Interviewer: The target is the large ribosomal subunit protein mL49 from Tuber, or possibly one domain of it: MLPTTNCYIVQRKIEPLPYFVHRTENNNFPVYQEYKAGGNKLQTRIRRVEGNLQFLRDQIESALRMEKGQVKISSLAGHVIVKGRRRDEIVRFLSDLGF

The starting binder is a nanobody: QVQLQESGGGLVQAGGSLRLSCVASGRSISSAMSVWFRQAPGKERKFVAAIYRSGTRYAESVKGRFTISRDNAKNTVHLQMNSLKPEDTAVYYCHSYYFKTGEEYWGKGTQVTVSS

Here is the predicted structure of the unmutated complex.
Amino acid sequence: MLPTTNCYIVQRKIEPLPYFVHRTENNNFPVYQEYKAGGNKLQTRIRRVEGNLQFLRDQIESALRMEKGQVKISSLAGHVIVKGRRRDEIVRFLSDLGF
Amino acid sequence: QVQLQESGGGLVQAGGSLRLSCVASGRSISSAMSVWFRQAPGKERKFVAAIYRSGTRYAESVKGRFTISRDNAKNTVHLQMNSLKPEDTAVYYCHSYYFKTGEEYWGKGTQVTVSS
Repeated sequence: MLPTTNCYIVQRKIEPLPYFVHRTENNNFPVYQEYKAGGNKLQTRIRRVEGNLQFLRDQIESALRMEKGQVKISSLAGHVIVKGRRRDEIVRFLSDLGF
Repeated sequence: QVQLQESGGGLVQAGGSLRLSCVASGRSISSAMSVWFRQAPGKERKFVAAIYRSGTRYAESVKGRFTISRDNAKNTVHLQMNSLKPEDTAVYYCHSYYFKTGEEYWGKGTQVTVSS
């Protein structure tokens, strides 16, 4: 948790979020289903993440009940990468947070 | 050393408007998350609005009435408060958070009082 002590006092509502996921120019969630590693591995990429990518990764691990290591971060690109075919779940998750 | 200074508070009639400003010195706020909180007497400090590099978020109680904005050239964050209600009465605090370093800063607060 990176926000102030006062932010932690209200963290059950998790505002302000220590990150922001910006929609594309076409007002779509920047969430993409990908094929990797010779075409036999599916992953889902969240782009346009500003701020604390670790916080978002941890939220997704918890919300989707994923094991440690199944959600990864590309810090330079500002991306969070989720193992598997999870686009609909992730879009629902972001929509429920008000992005 | 970063300092945040709020201004623009005061007494206003219900239905009126105020514009709060938070001027930062010592560091650019263009790379920070800037946040307004408010605290009514005897209550805990509550989130009002946040501005990120590329987006904004608002507490449900102020959506549609308040607008947060940033002027990077003046290193200033604003909170435009419209359609004010007595329940908006509080001390409003400016807060900056820098993601890369975890550093955070608070202003001294400015009083907003909304009379019926």

How does it sit?

Designer: It lies against loops of the target. Numbering each chain sequentially, the binder's M33, V35, F37 and F47 gather around target P16. In CDR2, Y52 packs against target Y19 and F20, R53 meets E50, and R57 forms a salt bridge with E15. In CDR3, the binder's F99 rests on target P18 and G51. All structures and outcomes here are computed, with none measured in an experiment.

Interviewer: What happens when F99I replaces that binder ring on target P18 and G51?

Designer: Predicted binding is much weaker, and the mutant has no reliable placement on the target. Isoleucine is hydrophobic too, but it branches close to the backbone and may fit poorly here.

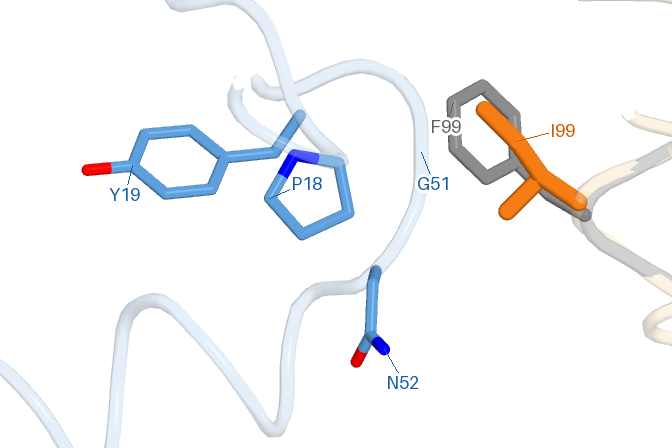
Binder mutation F99I near target P18, Y19 and G51, with the old side chain gray, the new one orange and target residues blue. Only one of the repeated predictions is pictured each time, with dashes for its possible hydrogen bonds; the text follows the consensus of the predictions, so the two can differ.

Interviewer: Binder R53 packs against target E50 and makes a backbone hydrogen bond to it. What about R53K?

Designer: It is predicted to be neutral, so arginine stays. Lysine loses the packing but preserves the backbone bond and the positive charge, which may be enough.

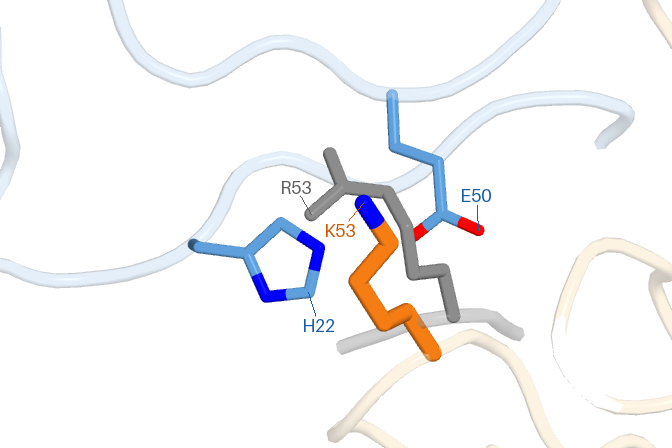
R53K beside target H22 and E50.

Interviewer: V35E puts an acid in place of a CDR1 valine that packs on target P16. How does it fare?

Designer: It comes out ahead in the prediction and becomes the current lead. Glutamate only grazes P16, and the binder shifts. Its M33 and F47 leave P16, while Y52 gains target H22 and E50, and R53 forms a salt bridge with E50. The benefit probably comes from this repositioning.

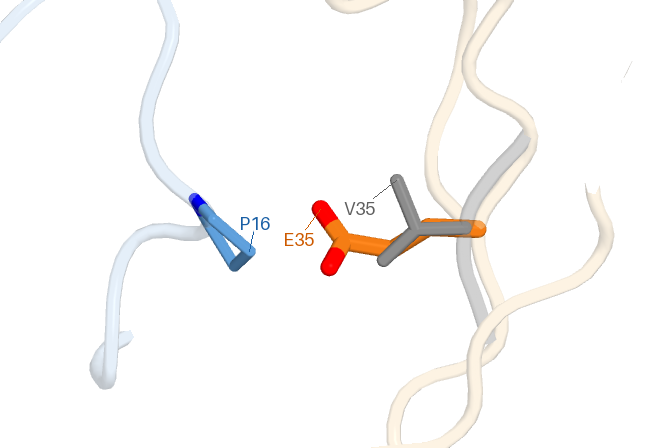
V35E next to target P16.

Interviewer: Binder E104, in CDR3, just brushes target P16. What does E104I do?

Designer: The modelled interaction gets far weaker, with no dependable pose. So faint a contact doesn't explain that, though the position may need a polar side chain.

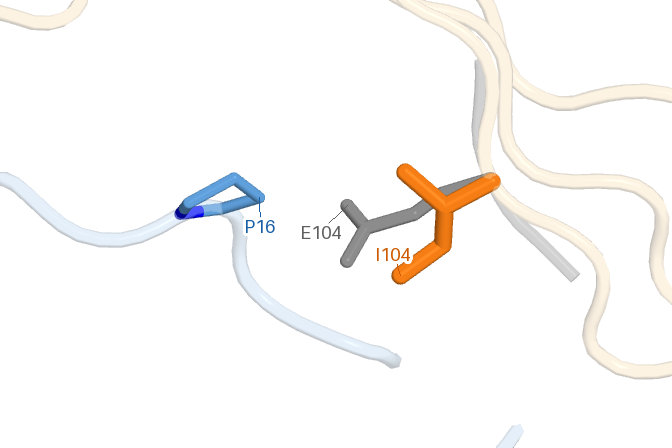
E104I and target P16.

Interviewer: And G55S, where the CDR2 glycine is only just in reach of target F20 and H22?

Designer: That mutation is predicted to strengthen binding, and it joins V35E in the current lead. Serine packs against both rings and hydrogen-bonds to H22, so its small polar side chain seems to fill a gap. Target E15 also pairs with binder R57 and touches F47, although it now lies near the like charge of binder E35.

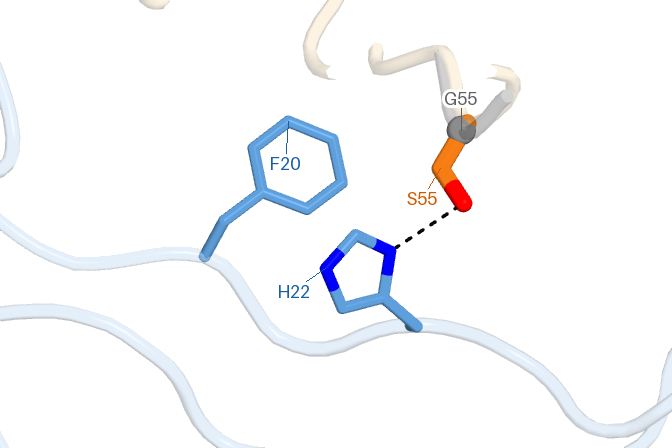
G55S alongside target F20 and H22.

Interviewer: Next door, binder T56 has only a glancing contact with target F20. What of T56S?

Designer: It falls behind in the prediction. Serine skims target F20 and G98, which explains little. Threonine's methyl group might help hold the loop's shape.

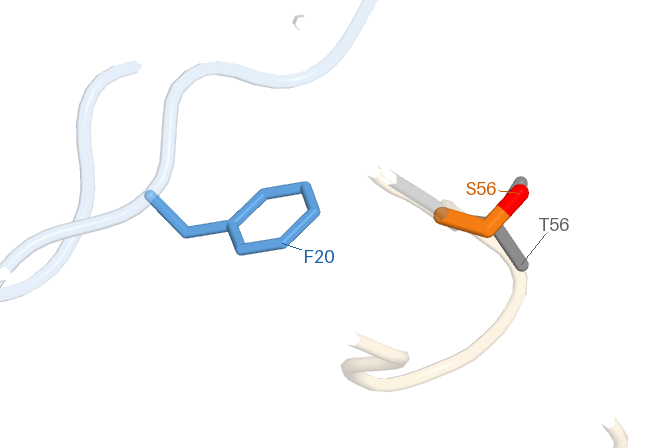
T56S near target F20.

Interviewer: The binder's F99 now covers target P18, Y19, F20 and G51. Can F99H do the same job?

Designer: Predicted binding is weaker. Of those partners, histidine retains only G51. Binder M33 picks up P18 and Y19, while R57 loses its salt bridge to target E15. A smaller, more polar ring probably suits this hydrophobic patch less well.

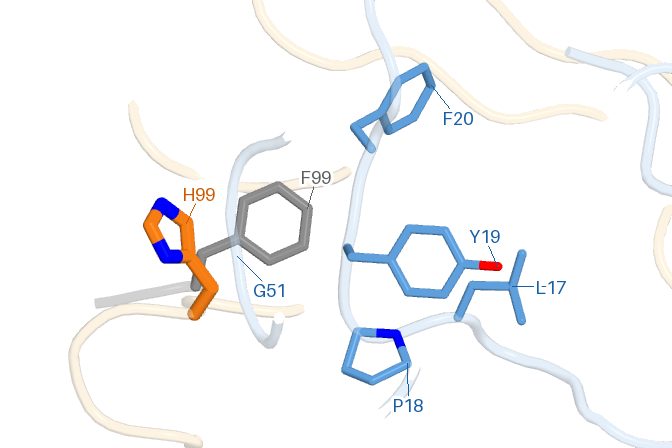
F99H with target P18, Y19, F20 and G51.

Interviewer: E104Q removes the charge from the binder glutamate at the edge of target P16. What follows?

Designer: The modelled interaction gets stronger, so the current lead now carries V35E, G55S and E104Q. Glutamine still hardly meets P16, but binder Y97 now packs against that proline. A neutral, polar residue may help CDR3 settle.

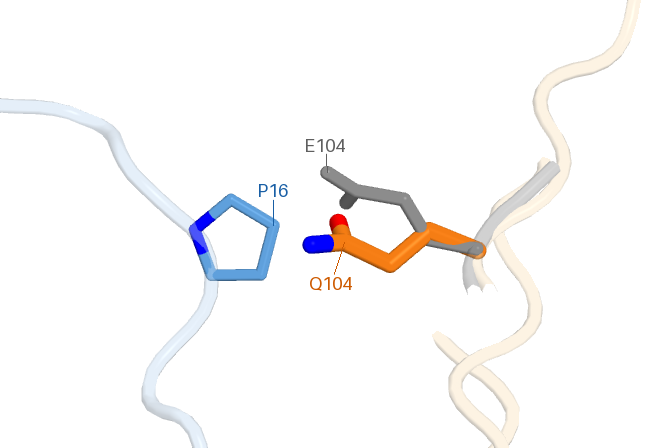
E104Q close to target P16.

Interviewer: Binder S55 lies against target F20 and H22, with a hydrogen bond to the histidine. How about S55N?

Designer: It is predicted to be deleterious. Asparagine makes the same contacts, hydrogen bond included, so they don't account for the difference. Its extra bulk may be awkward in this turn.

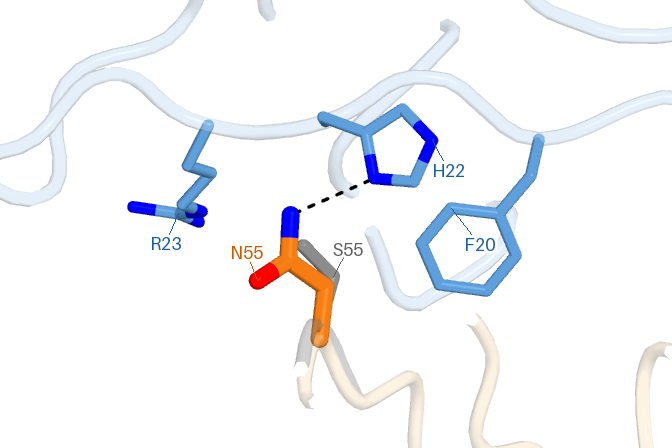
S55N by target F20, H22 and R23.

Interviewer: Binder R57 packs against the target's L17, F20, G98 and F99, and hydrogen-bonds to the backbone of L97. What does R57Y give?

Designer: This mutant comes out far behind in the prediction and finds no convincing pose. A rigid ring probably cannot follow arginine's path along the surface to that backbone.

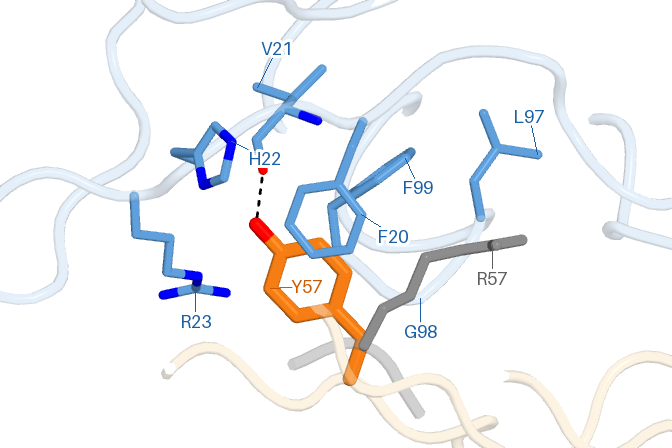
R57Y among target F20, L97, G98 and F99.

Interviewer: And R57L, putting an aliphatic side chain among those same partners?

Designer: It is predicted to weaken binding. Leucine holds on to the target's F20 and F99 but misses L17 and cannot make the bond to L97. Binder Y58 also loses its backbone hydrogen bond with target G98. New contacts between binder F47 and target K13 apparently don't compensate.

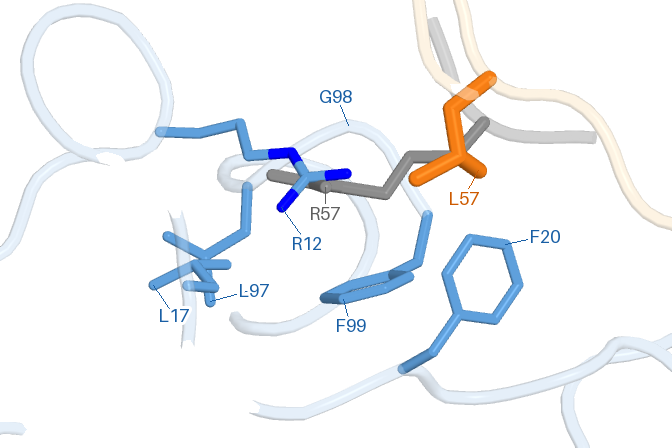
R57L with target L17, F20, L97, G98 and F99.

Interviewer: S55K swaps the binder serine on target F20 and H22 for a long, charged residue. What is the result?

Designer: Predicted binding is far weaker. Lysine keeps F20 but loses H22 altogether. Binder R53 also leaves H22, and Y97 leaves target P16, while framework contacts appear at target K13 and I14. Lysine seems too large for the spot.

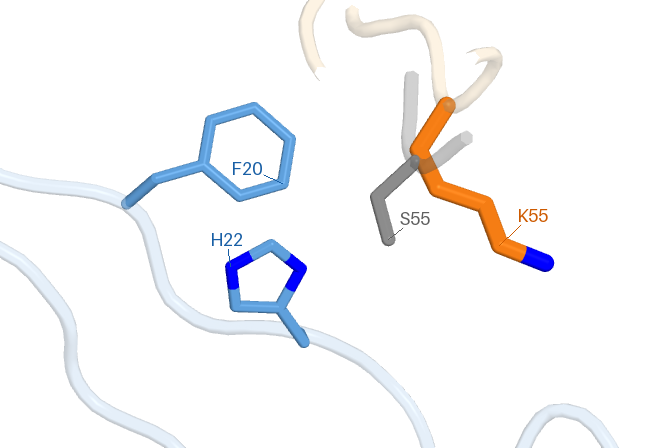
S55K facing target F20 and H22.

Interviewer: In the current lead, binder F99 touches target P18, Y19, F20, E50 and G51. What about F99L?

Designer: The modelled interaction is essentially unchanged, and phenylalanine stays. Leucine retains P18, Y19 and G51, and binder Y97 gains target L17. Aromaticity therefore looks dispensable. Given the isoleucine and histidine mutants, the site seems to want a hydrophobic side chain that branches farther from the backbone.

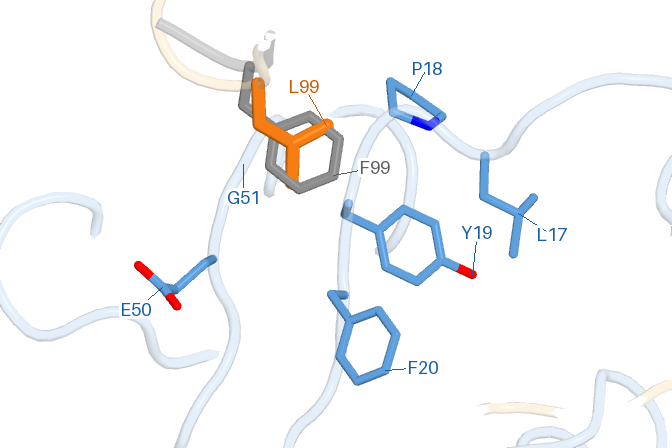
F99L against target P18, Y19, F20, E50 and G51.

Interviewer: Binder Y97 lies across target P16 and P18. How does Y97K compare?

Designer: It comes out behind in the prediction. Lysine loses P16 and only grazes P18. Aromatic faces stack well on proline rings, and a flexible, charged chain is probably a poor substitute.

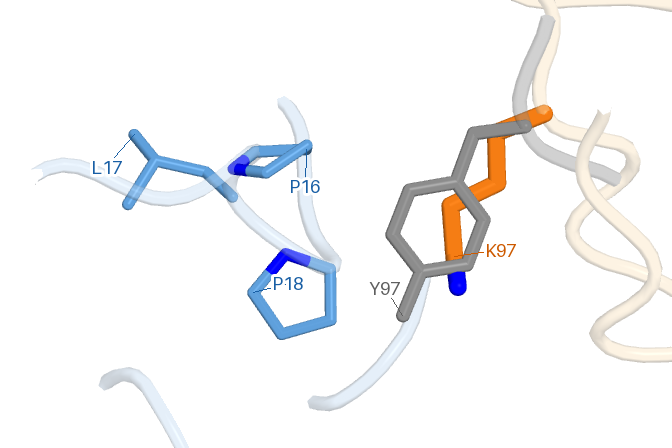
Y97K near target P16, L17 and P18.

Interviewer: Binder H95 also packs against target P16. What does the larger ring of H95W do?

Designer: It is predicted to be strongly deleterious. Tryptophan still touches P16, but binder Y97 loses that proline, R53 loses target H22, and the binder's F99 loses target F20. The added bulk likely pushes the surfaces out of register.

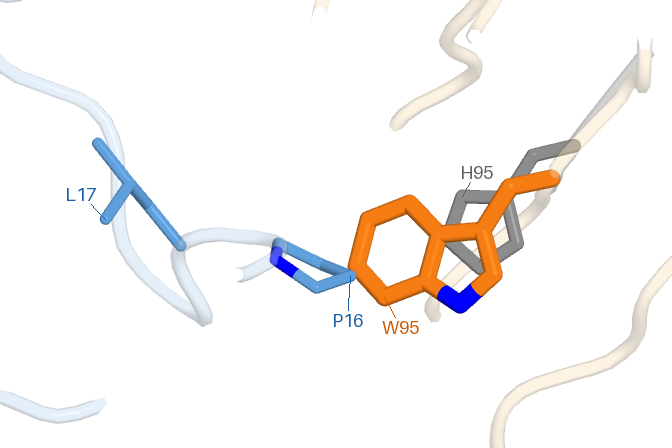
H95W beside target P16 and L17.

Interviewer: And Q104F, at the binder glutamine that lightly touches target P16?

Designer: The modelled interaction gets much weaker. Phenylalanine makes no consistent contact with the target, and the binder's Y97 and R53 come off P16 and H22, respectively. Together with the isoleucine mutant, this suggests that hydrophobic residues at 104 disturb the binder's arrangement.

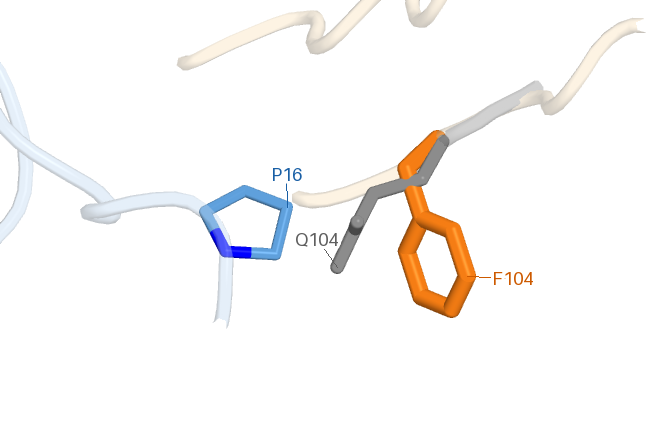
Q104F and target P16.

Interviewer: Y97V replaces the binder tyrosine on target P16 and P18 with a compact hydrophobic residue. Where does that land?

Designer: Far behind the current lead in the prediction. Valine has no lasting contact with the target and is presumably too short to reach the prolines.

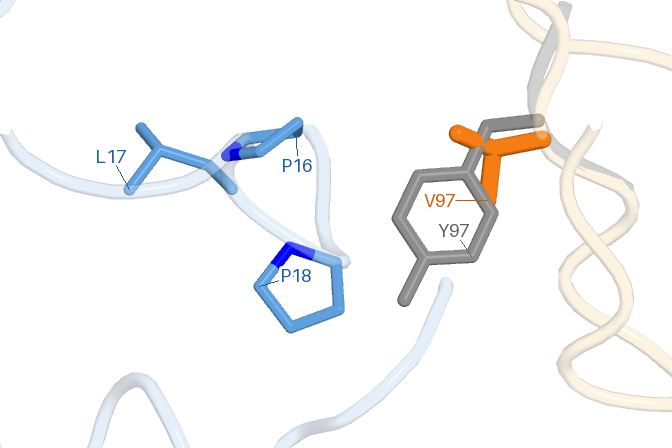
Y97V by target P16, L17 and P18.

Interviewer: R57M offers a flexible, uncharged chain where binder arginine spans target L17, F20 and L97 through F99. What happens?

Designer: Predicted binding is weaker. Methionine keeps the target's F20, G98 and F99 but lacks the L17 contact and the bond to L97, even as binder E35 gains a salt bridge with target K13. As with leucine, packing alone seems unable to replace arginine's reach and hydrogen bonding.

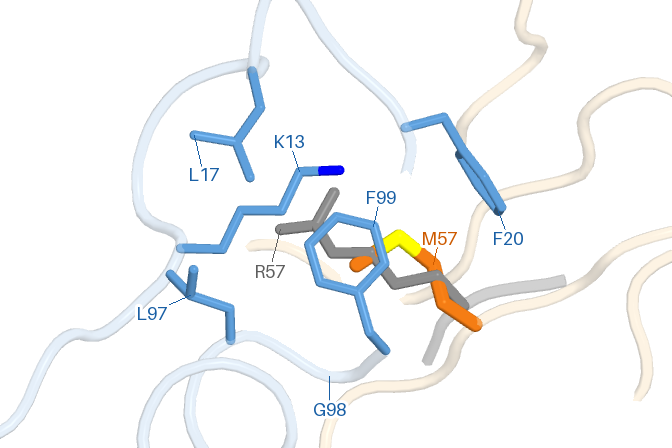
R57M amid target L17, F20, L97, G98 and F99.

Interviewer: Binder M33, in CDR1, now rests on target F20. What about M33I?

Designer: The mutation is predicted to weaken binding. Isoleucine still touches F20, but the binder's F99 loses target Y19 and F20, and R53 loses H22, while the framework picks up target K13 and I14. The stiffer, branched side chain may displace its neighbours.

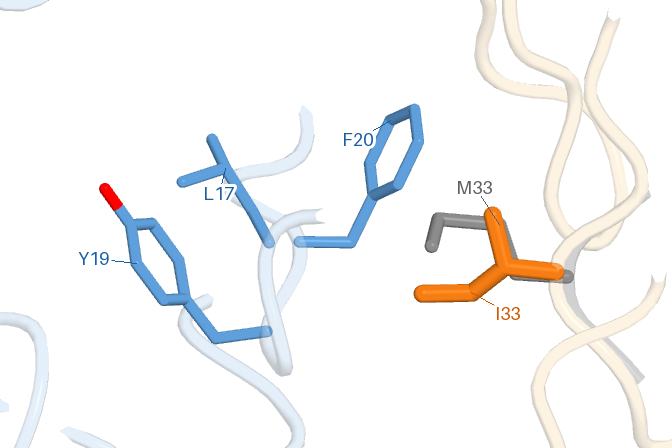
M33I next to target L17, Y19 and F20.

Interviewer: Which design is best overall?

Designer: The one carrying V35E, G55S and E104Q. Its predicted binding is far stronger than that of the starting design, and its interface is modelled with confidence. Its sequence is: QVQLQESGGGLVQAGGSLRLSCVASGRSISSAMSEWFRQAPGKERKFVAAIYRSSTRYAESVKGRFTISRDNAKNTVHLQMNSLKPEDTAVYYCHSYYFKTGEQYWGKGTQVTVSS

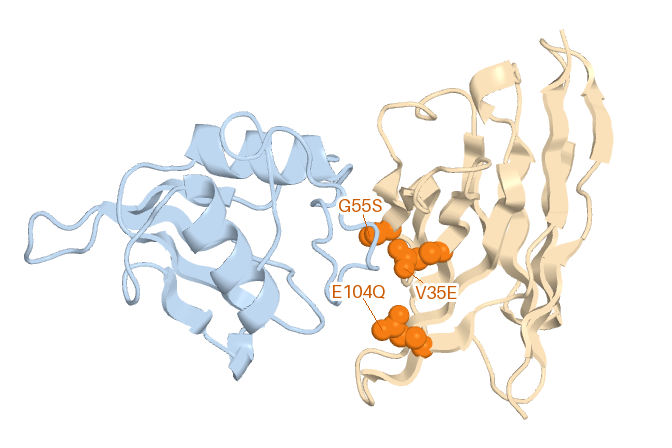
The whole final complex, with the target pale blue, the binder pale orange and the side chains that differ from the start as orange spheres.

Interviewer: So what does this target want from a binder?

Designer: The predictions favor covering the target's loop from P16 to H22, with further holds at E50, G51 and L97 through F99. The prolines suit rings: binder F37, H95, Y97 and W106 surround P16, and Y97 also reaches P18. At binder position 99, phenylalanine or leucine suits the patch around target P18, Y19 and G51, while methionine at 33 rests on F20.

In CDR2, the predictions favor Y52 against target F20, H22 and E50, a positive residue at 53 near E50, a small serine at 55 bonding to H22, threonine at 56, and arginine at 57 reaching the L97 backbone. Glutamate at 35 and glutamine at 104 appear to help indirectly.

They disfavor side chains larger than serine at 55, tryptophan at 95, isoleucine at 33 or 99, histidine at 99, hydrophobic residues at 104, and giving up either the tyrosine at 97 or the arginine at 57.